Client: The target is an ASCH domain-containing protein, with this sequence: MPMYRALSLKQPWANLIRDGHKTIETRTWATPYRGELLLCASKIPAISPFGCAVCLVELIDCQPMRTRDWAKACIAPYAPAFGWHLGNVRPVPPIPVVGTLKIFSVELPDLLILEESQVNQYQKPLVDIKQSHRR

The starting minibinder has this sequence: QSLFIKYLREIAAMAAEEFRKNNGDKKIKSVTVIDDQGMAYIFEPDGDDPDEFKLVRIGPDPIDDADYEYYDAYDPDGNKLFDIKIRLPKDQ

Folding the sequences together gives this model.
């Protein structure tokens, strides 16, 4: 089974990268790594899909955030921040992955690249709706 | 369109279904899904299907004098993911 270099992040930001809305990931730390990166969603928050692989990307560049970069990062500005510039987004099946800090390695079966219709099947909410009595 | 918006639309439909369990055929003006950042996604009924909703507004949760019923969406571990409010027409 192949080894993947992986990075864990919270939803909905993993979905925003998969869908092409977020092209810059942000961290308080930089990396010299360039190349393929498997993006995984942490278990919390449990916004579908979670606790799993989400998409493959190419990590193209990593540099300090510029003012114009924040719109592509889909997050309020903070400091210190490094922009991880991503490309070549390829959705993958939501195979369970337990993430750890920073870039980690994970052994997985060969990942199929999903079509948009197949991705849609994994967006179903796993939620319980309850009435509340707030004012 | 965005798959995340489709996800939220399904949550709105689930809340509408829960509303109907206690309210029968009362009409729904809108279903607002509110994330943990305070961003509100306002859905309105789309046609005759009671489970079809369309996104009509994204923005801060409006302050108004409308009649609401309130709901919460929980993950499988019991953590709240969204606040939800369902707007009724005033003369129902």
């Amino acid at each position: 089974m192949p080894m993947y270099r992986a990075l864990s992040l919270k939803q909905p930001w993993a979905n925003l990268i998969r869908d092409g809305h977020k092209t810059i990931e942000t961290r308080t730390w930089a990396t010299p790594y360039r190349g393929e990166l498997l993006l995984c969603a942490s278990k919390i928050p449990a916004i579908s899909p979670f606790g799993c692989a989400v998409c493959l990307v190419e990590l193209i560049d990593c540099q300090p955030m510029r003012t114009r970069d924040w719109a592509k990062a889909c997050i309020a500005p903070y400091a210190p921040a490094f922009g991880w510039h991503l490309g070549n987004v390829r959705p993958v099946p939501p195979i369970p992955v337990v993430g750890t800090l920073k870039i980690f390695s994970v052994e997985l079966p060969d990942l199929l690249i999903l079509e948009e219709s197949q991705v849609n099947q994994y967006q179903k909410p796993l939620v319980d709706i309850k009435q509340s009595h707030r004012r | 369109q965005s798959l995340f918006i489709k996800y939220l639309r399904e949550i709105a439909a689930m809340a509408a279904e829960e509303f109907r369990k206690n309210n029968g055929d009362k009409k729904i003006k809108s279903v607002t899904v509110i994330d943990d950042q305070g961003m509100a996604y306002i859905f309105e009924p789309d046609g005759d299907d009671p489970d079809e909703f369309k996104l009509v507004r994204i923005g801060p949760d409006p302050i108004d004098d409308a009649d609401y019923e309130y709901y919460d969406a929980y993950d499988p571990d019991g953590n709240k993911l969204f606040d939800i409010k369902i707007r009724l027409p005033k003369d129902q």

Consultant: All structures and binding changes discussed here are computed predictions, not laboratory measurements.

Client: The first candidate changes binder tyrosine 7 to arginine and aspartate 75 to glutamate. How does it fare?

Consultant: The pair is predicted to be harmful. It trades an aromatic ring for a positive charge in the first helix and lengthens an acidic side chain in a loop. Neither design can be placed reliably on the target, so contacts cannot explain the decline. The starting design remains the reference, the best so far.

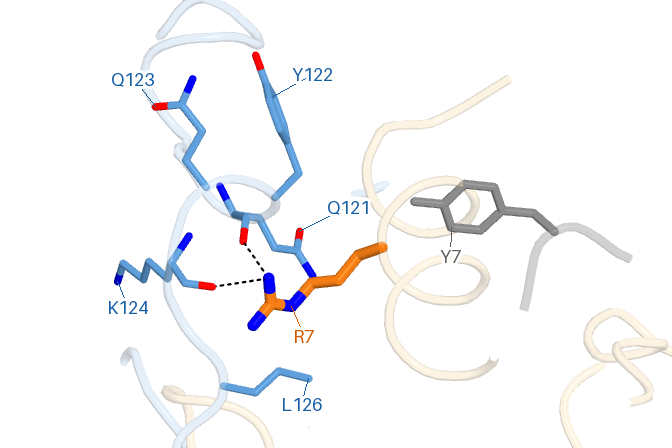
Binder tyrosine 7 (gray) to arginine (orange), with the old binder overlaid on the new pose and target residues including Gln123, Lys124 and Leu126 in blue. Only one of the repeated predictions is pictured each time, with dashes for its possible hydrogen bonds; the text counts only contacts that most of the models share.

Client: What about glutamine 1 to methionine?

Consultant: That is predicted to be harmless, but no improvement. The binder's first residue becomes more hydrophobic, yet the binding position stays uncertain, and the mutation is not kept.

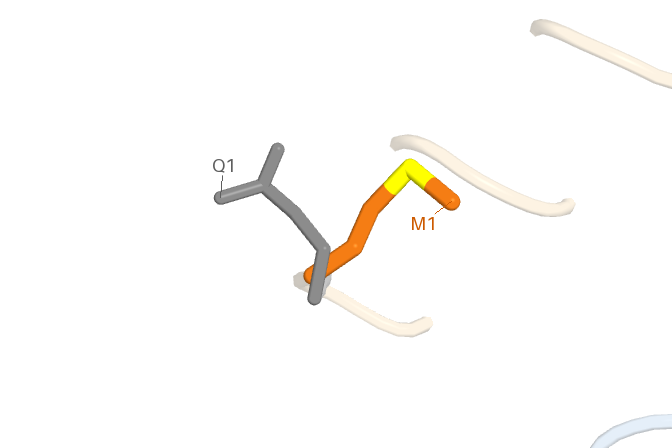
Binder glutamine 1 to methionine, with no target residue close enough to draw.

Client: And proline 62 to isoleucine?

Consultant: The predicted effect is neutral. Removing proline's ring can loosen a loop such as this one, but neither version docks convincingly. The reference stands.

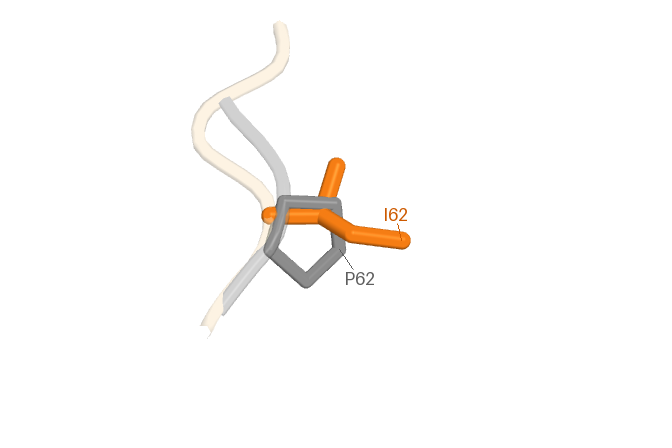
Binder proline 62 to isoleucine, with the old binder overlaid on the new pose and no target residue nearby.

Client: What does aspartate 83 to tyrosine do?

Consultant: It is predicted to make essentially no difference. An aromatic ring in place of a negative charge in the fifth strand leaves the placement unresolved, so aspartate stays.

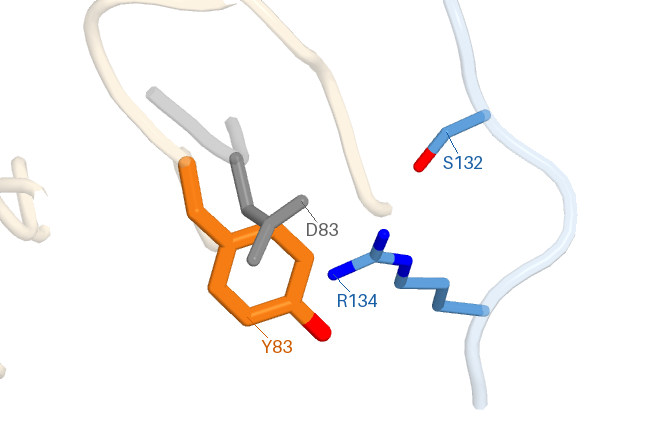
Binder aspartate 83 to tyrosine, with target Ser132 and Arg134.

Client: How about methionine 14 to leucine?

Consultant: This mutation is predicted to be harmless, with no gain to carry forward. It exchanges similar hydrophobic side chains in the first helix, and the binder still lacks a dependable position.

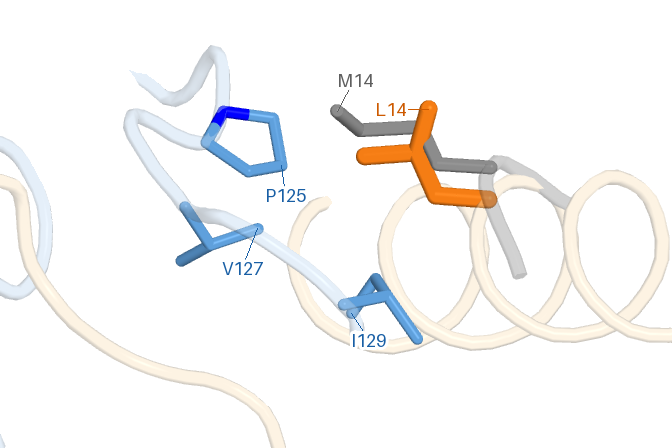
Binder methionine 14 to leucine, with target Pro125, Val127 and Ile129.

Client: What happens with aspartate 75 to glycine?

Consultant: The predicted effect is strongly positive, and this candidate becomes the reference. The binder now takes up a well-defined position, although Gly75 itself only grazes target Leu126. That contact seems too light to explain the gain. More plausibly, glycine lets the loop bend differently, or removes an acidic side chain that fits poorly beside a hydrophobic patch. Either reading agrees with the earlier glutamate candidate failing to settle.

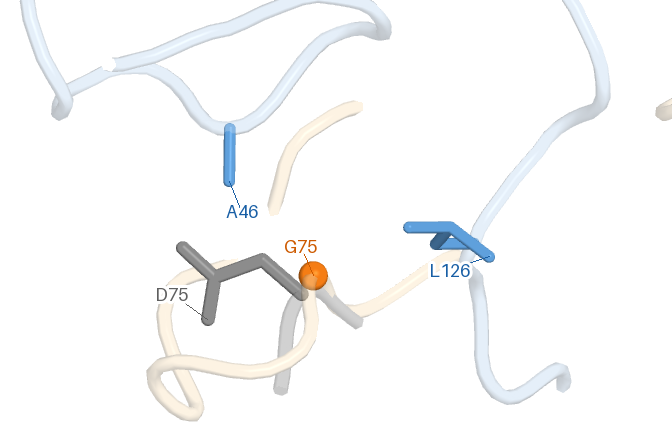
Binder aspartate 75 to glycine, with target Ala46 and Leu126.

Client: From that reference, what about tyrosine 7 to methionine?

Consultant: It is predicted to be very harmful. In the reference, Tyr7 reaches from the first helix to rest against target Ile47, Lys124 and Pro125. With methionine, the binder has no reliable placement. A slender, flexible chain probably cannot cover that surface as a broad ring does, so tyrosine stays.

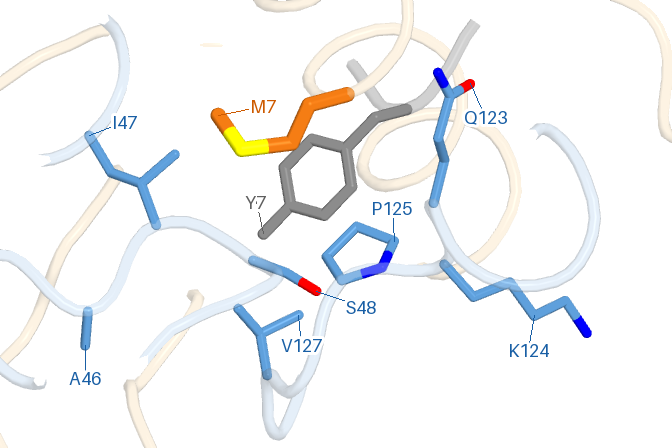
Binder tyrosine 7 to methionine, with target residues including Ile47, Lys124 and Pro125.

Client: And leucine 81 to methionine?

Consultant: The predicted effect is strongly negative. Leu81, in the fifth strand, nestles against target Pro45, Ala46 and Ile47, whereas the methionine version leaves the docking uncertain. Both side chains are hydrophobic, which suggests that this nonpolar loop prefers leucine's branched shape. Leucine is retained.

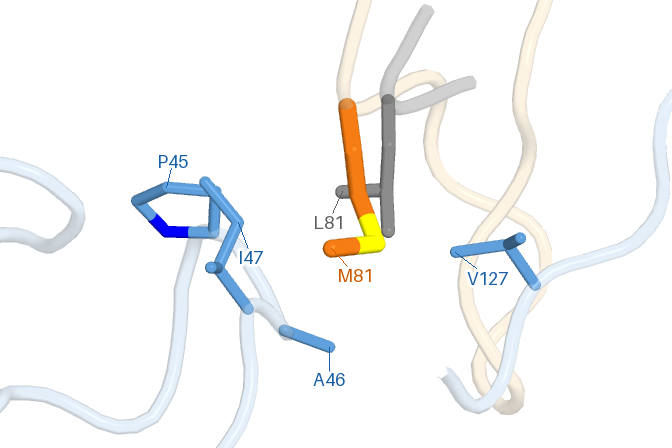
Binder leucine 81 to methionine, with target Pro45, Ala46, Ile47 and Val127.

Client: How does leucine 3 to glutamate turn out?

Consultant: That mutation is predicted to be very harmful and is dropped. Leu3, at the start of the first helix, lies against target Asp19 and Gln123. With glutamate, the defined binding arrangement disappears, possibly because its negative charge repels Asp19.

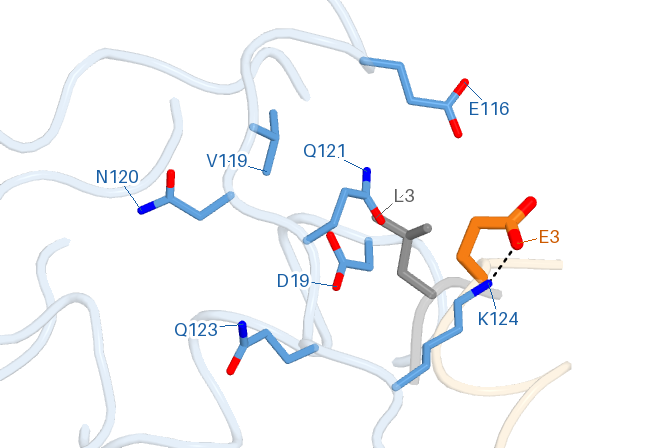
Binder leucine 3 to glutamate, with target residues including Asp19, Val119 and Gln123.

Client: What about tyrosine 7 to serine together with tyrosine 70 to tryptophan?

Consultant: Together they have a strongly negative predicted effect, so the reference holds. Serine is probably too small to replace Tyr7 against target Ile47, Lys124 and Pro125. Binder Tyr70, in the fourth strand, hydrogen-bonds backbone to backbone with target Ser132 and leans on Arg134 and Arg135, an arrangement that bulkier tryptophan might disturb. The candidate cannot be positioned with confidence, and the blame cannot be divided between its mutations.

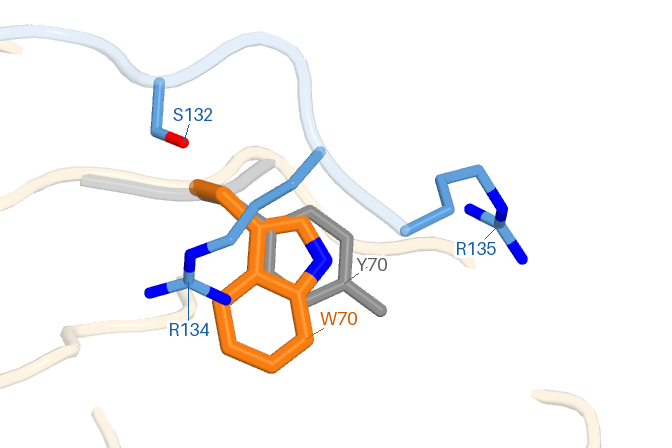
Binder tyrosine 70 to tryptophan, overlaid on the earlier design's pose, with target Ser132, Arg134 and Arg135.

Client: And tyrosine 71 to glutamate?

Consultant: It is predicted to be harmful, although the binder stays docked. Both side chains extend from the fourth strand onto target Ile129, Lys130 and Gln131, but glutamate presumably covers the hydrophobic isoleucine less well.

Contacts also shift elsewhere. Binder Ser2 now touches target Asp19, the backbone of binder Leu3 hydrogen-bonds to that same aspartate, and binder Ile84 meets target Ile129. Meanwhile, Leu3 leaves target Gln123, and binder Asn22 loses its hydrogen bond to target Gln131. The reference keeps its tyrosine.

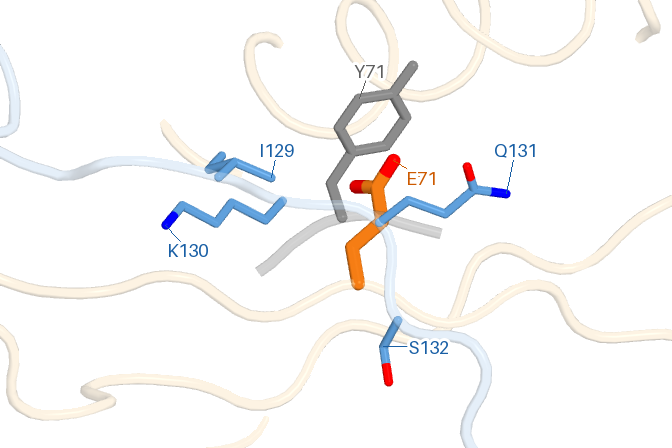
Binder tyrosine 71 to glutamate, with target Ile129, Lys130, Gln131 and Ser132.

Client: What comes of proline 62 to isoleucine with lysine 90 to aspartate?

Consultant: The combination is predicted to be helpful, and both mutations join Gly75 in the new reference. Neither loop position touches the target consistently, before or after, so contacts do not explain the gain. Isoleucine alone is neutral in the starting design, but that is a different background, so the charge reversal at position 90 cannot take sole credit.

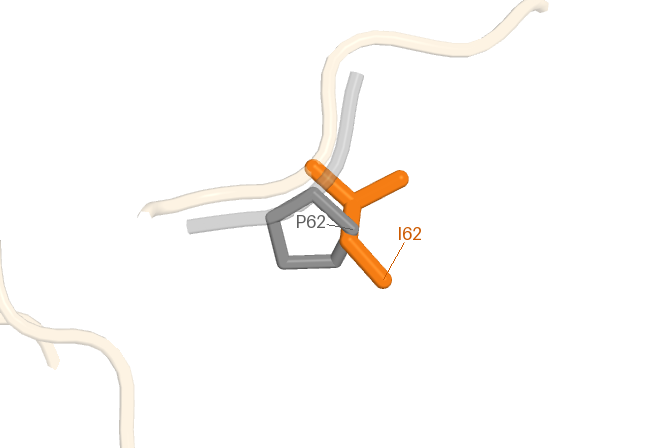
Binder proline 62 to isoleucine, with no target residue near enough to show.

Client: How about alanine 73 to arginine?

Consultant: Its predicted effect is large and negative. Ala73, in the fourth strand, lightly brushes target Val127, Asp128 and Ile129, and with arginine there is no trustworthy placement. Pairing with Asp128 might look attractive, but a long, charged side chain may simply not fit where the two chains run so close. Alanine stays.

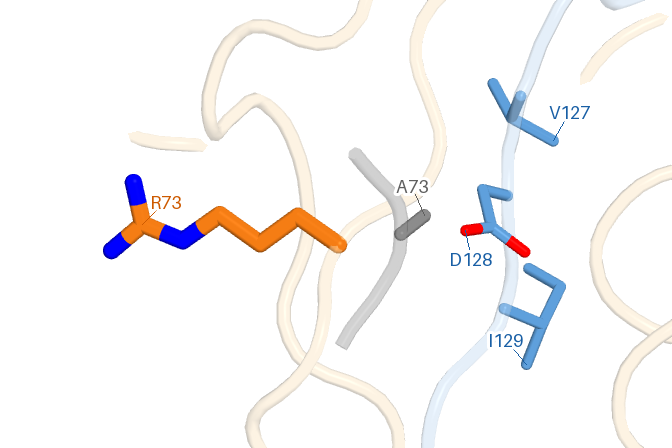
Binder alanine 73 to arginine, overlaid on the earlier design's pose, with target Val127, Asp128 and Ile129.

Client: What about tyrosine 7 to phenylalanine plus tyrosine 71 to isoleucine?

Consultant: This pair is predicted to be very harmful, and neither mutation is kept. In the current reference, Tyr7 contacts target Ile47, Gln123, Lys124 and Pro125, while Tyr71 covers target Ile129, Lys130 and Gln131. The candidate has no clear binding position. The missing hydroxyl at position 7, the missing ring at position 71, or both could be responsible.

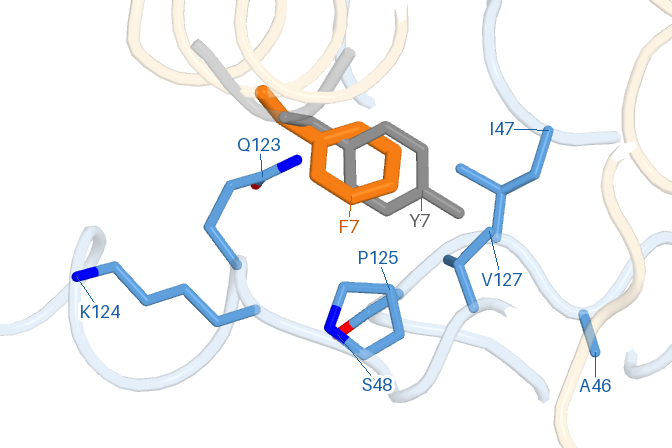
Binder tyrosine 7 to phenylalanine, with target residues including Ile47, Gln123, Lys124 and Pro125.

Client: And tyrosine 7 to histidine with leucine 81 to tryptophan?

Consultant: The predicted effect is strongly negative, leaving the reference unchanged. Histidine offers a smaller, more polar ring to target Ile47 and Pro125, while tryptophan may crowd the target loop from Pro45 to Ile47, where leucine fits. Either could account for the docking becoming unreliable.

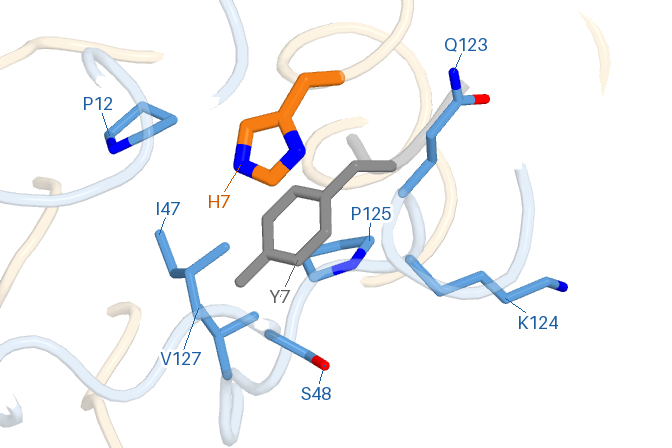
Binder tyrosine 7 to histidine, with target residues including Ile47, Ser48 and Pro125.

Client: What does leucine 3 to glutamate do in the current reference?

Consultant: It is again predicted to be very harmful and is discarded. Leu3 here touches target Asp19, Val119 and Gln123, and glutamate once more leaves the binder without a settled position. The same result in both backgrounds is consistent with repulsion from Asp19.

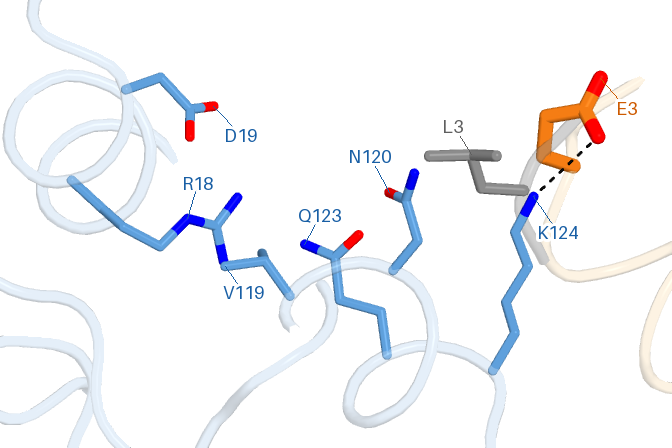
Binder leucine 3 to glutamate, with target residues including Arg18, Asp19, Val119 and Gln123.

Client: And leucine 3 to alanine?

Consultant: This is predicted to be very helpful, and the candidate becomes the reference. Alanine gives up target Val119 but keeps Gln123, and its backbone hydrogen-bonds to target Asp19. Neighboring binder Ser2 now rests against Asp19 and hydrogen-bonds to both it and target His21, while binder Lys6 loses a hydrogen bond to target Asn120.

A small, uncharged side chain probably lets the start of the helix settle against Asp19. Backbone NH groups are exposed at a helix's beginning and make good partners for aspartate, whereas glutamate's charge would oppose that approach.

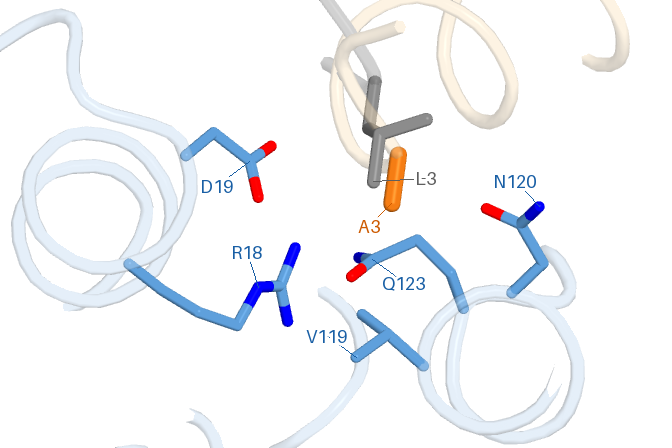
Binder leucine 3 to alanine, with target residues including Asp19, Val119, Asn120 and Gln123.

Client: Which design is best overall?

Consultant: It combines leucine 3 to alanine, proline 62 to isoleucine, aspartate 75 to glycine and lysine 90 to aspartate. Their predicted effect relative to the start is strongly positive, and the interface is modelled with confidence. Its sequence is: QSAFIKYLREIAAMAAEEFRKNNGDKKIKSVTVIDDQGMAYIFEPDGDDPDEFKLVRIGPDIIDDADYEYYDAYGPDGNKLFDIKIRLPDDQ

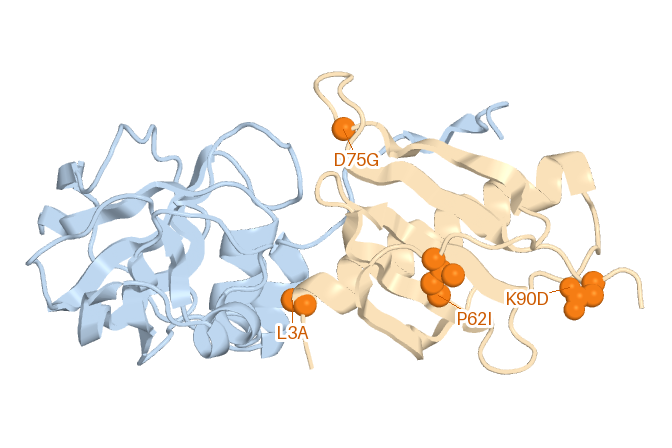
The whole final complex, with the target pale blue, the binder pale orange and side chains that differ from the start as orange spheres.

Client: So what does this target want from a binder?

Consultant: The predictions favor a strand that pairs with the target's own. Binder Tyr70, Asp72 and Tyr74 form backbone hydrogen bonds with target Ser132, Lys130 and Asp128, respectively. Between them, aromatic Tyr71 and small Ala73 are preferred, with glycine following at position 75. Binder Asp72 and Asp83 also form salt bridges with target Arg134, though no candidate establishes their value.

They also favor well-shaped hydrophobic packing around target Ile47 and Pro125, with tyrosine at binder position 7 and leucine at 81. The first helix extends this surface, with Phe4 against target Pro12 and Leu16, and Ile11 and Met14 against target Val127. At the helix's start, a small, uncharged residue at position 3 is favored, with its backbone and Ser2 engaging target Asp19.

The predictions argue against acidic side chains at binder positions 3, 71 and 75, against arginine at 73, and against replacing Tyr7 or Leu81, even with hydrophobic methionine.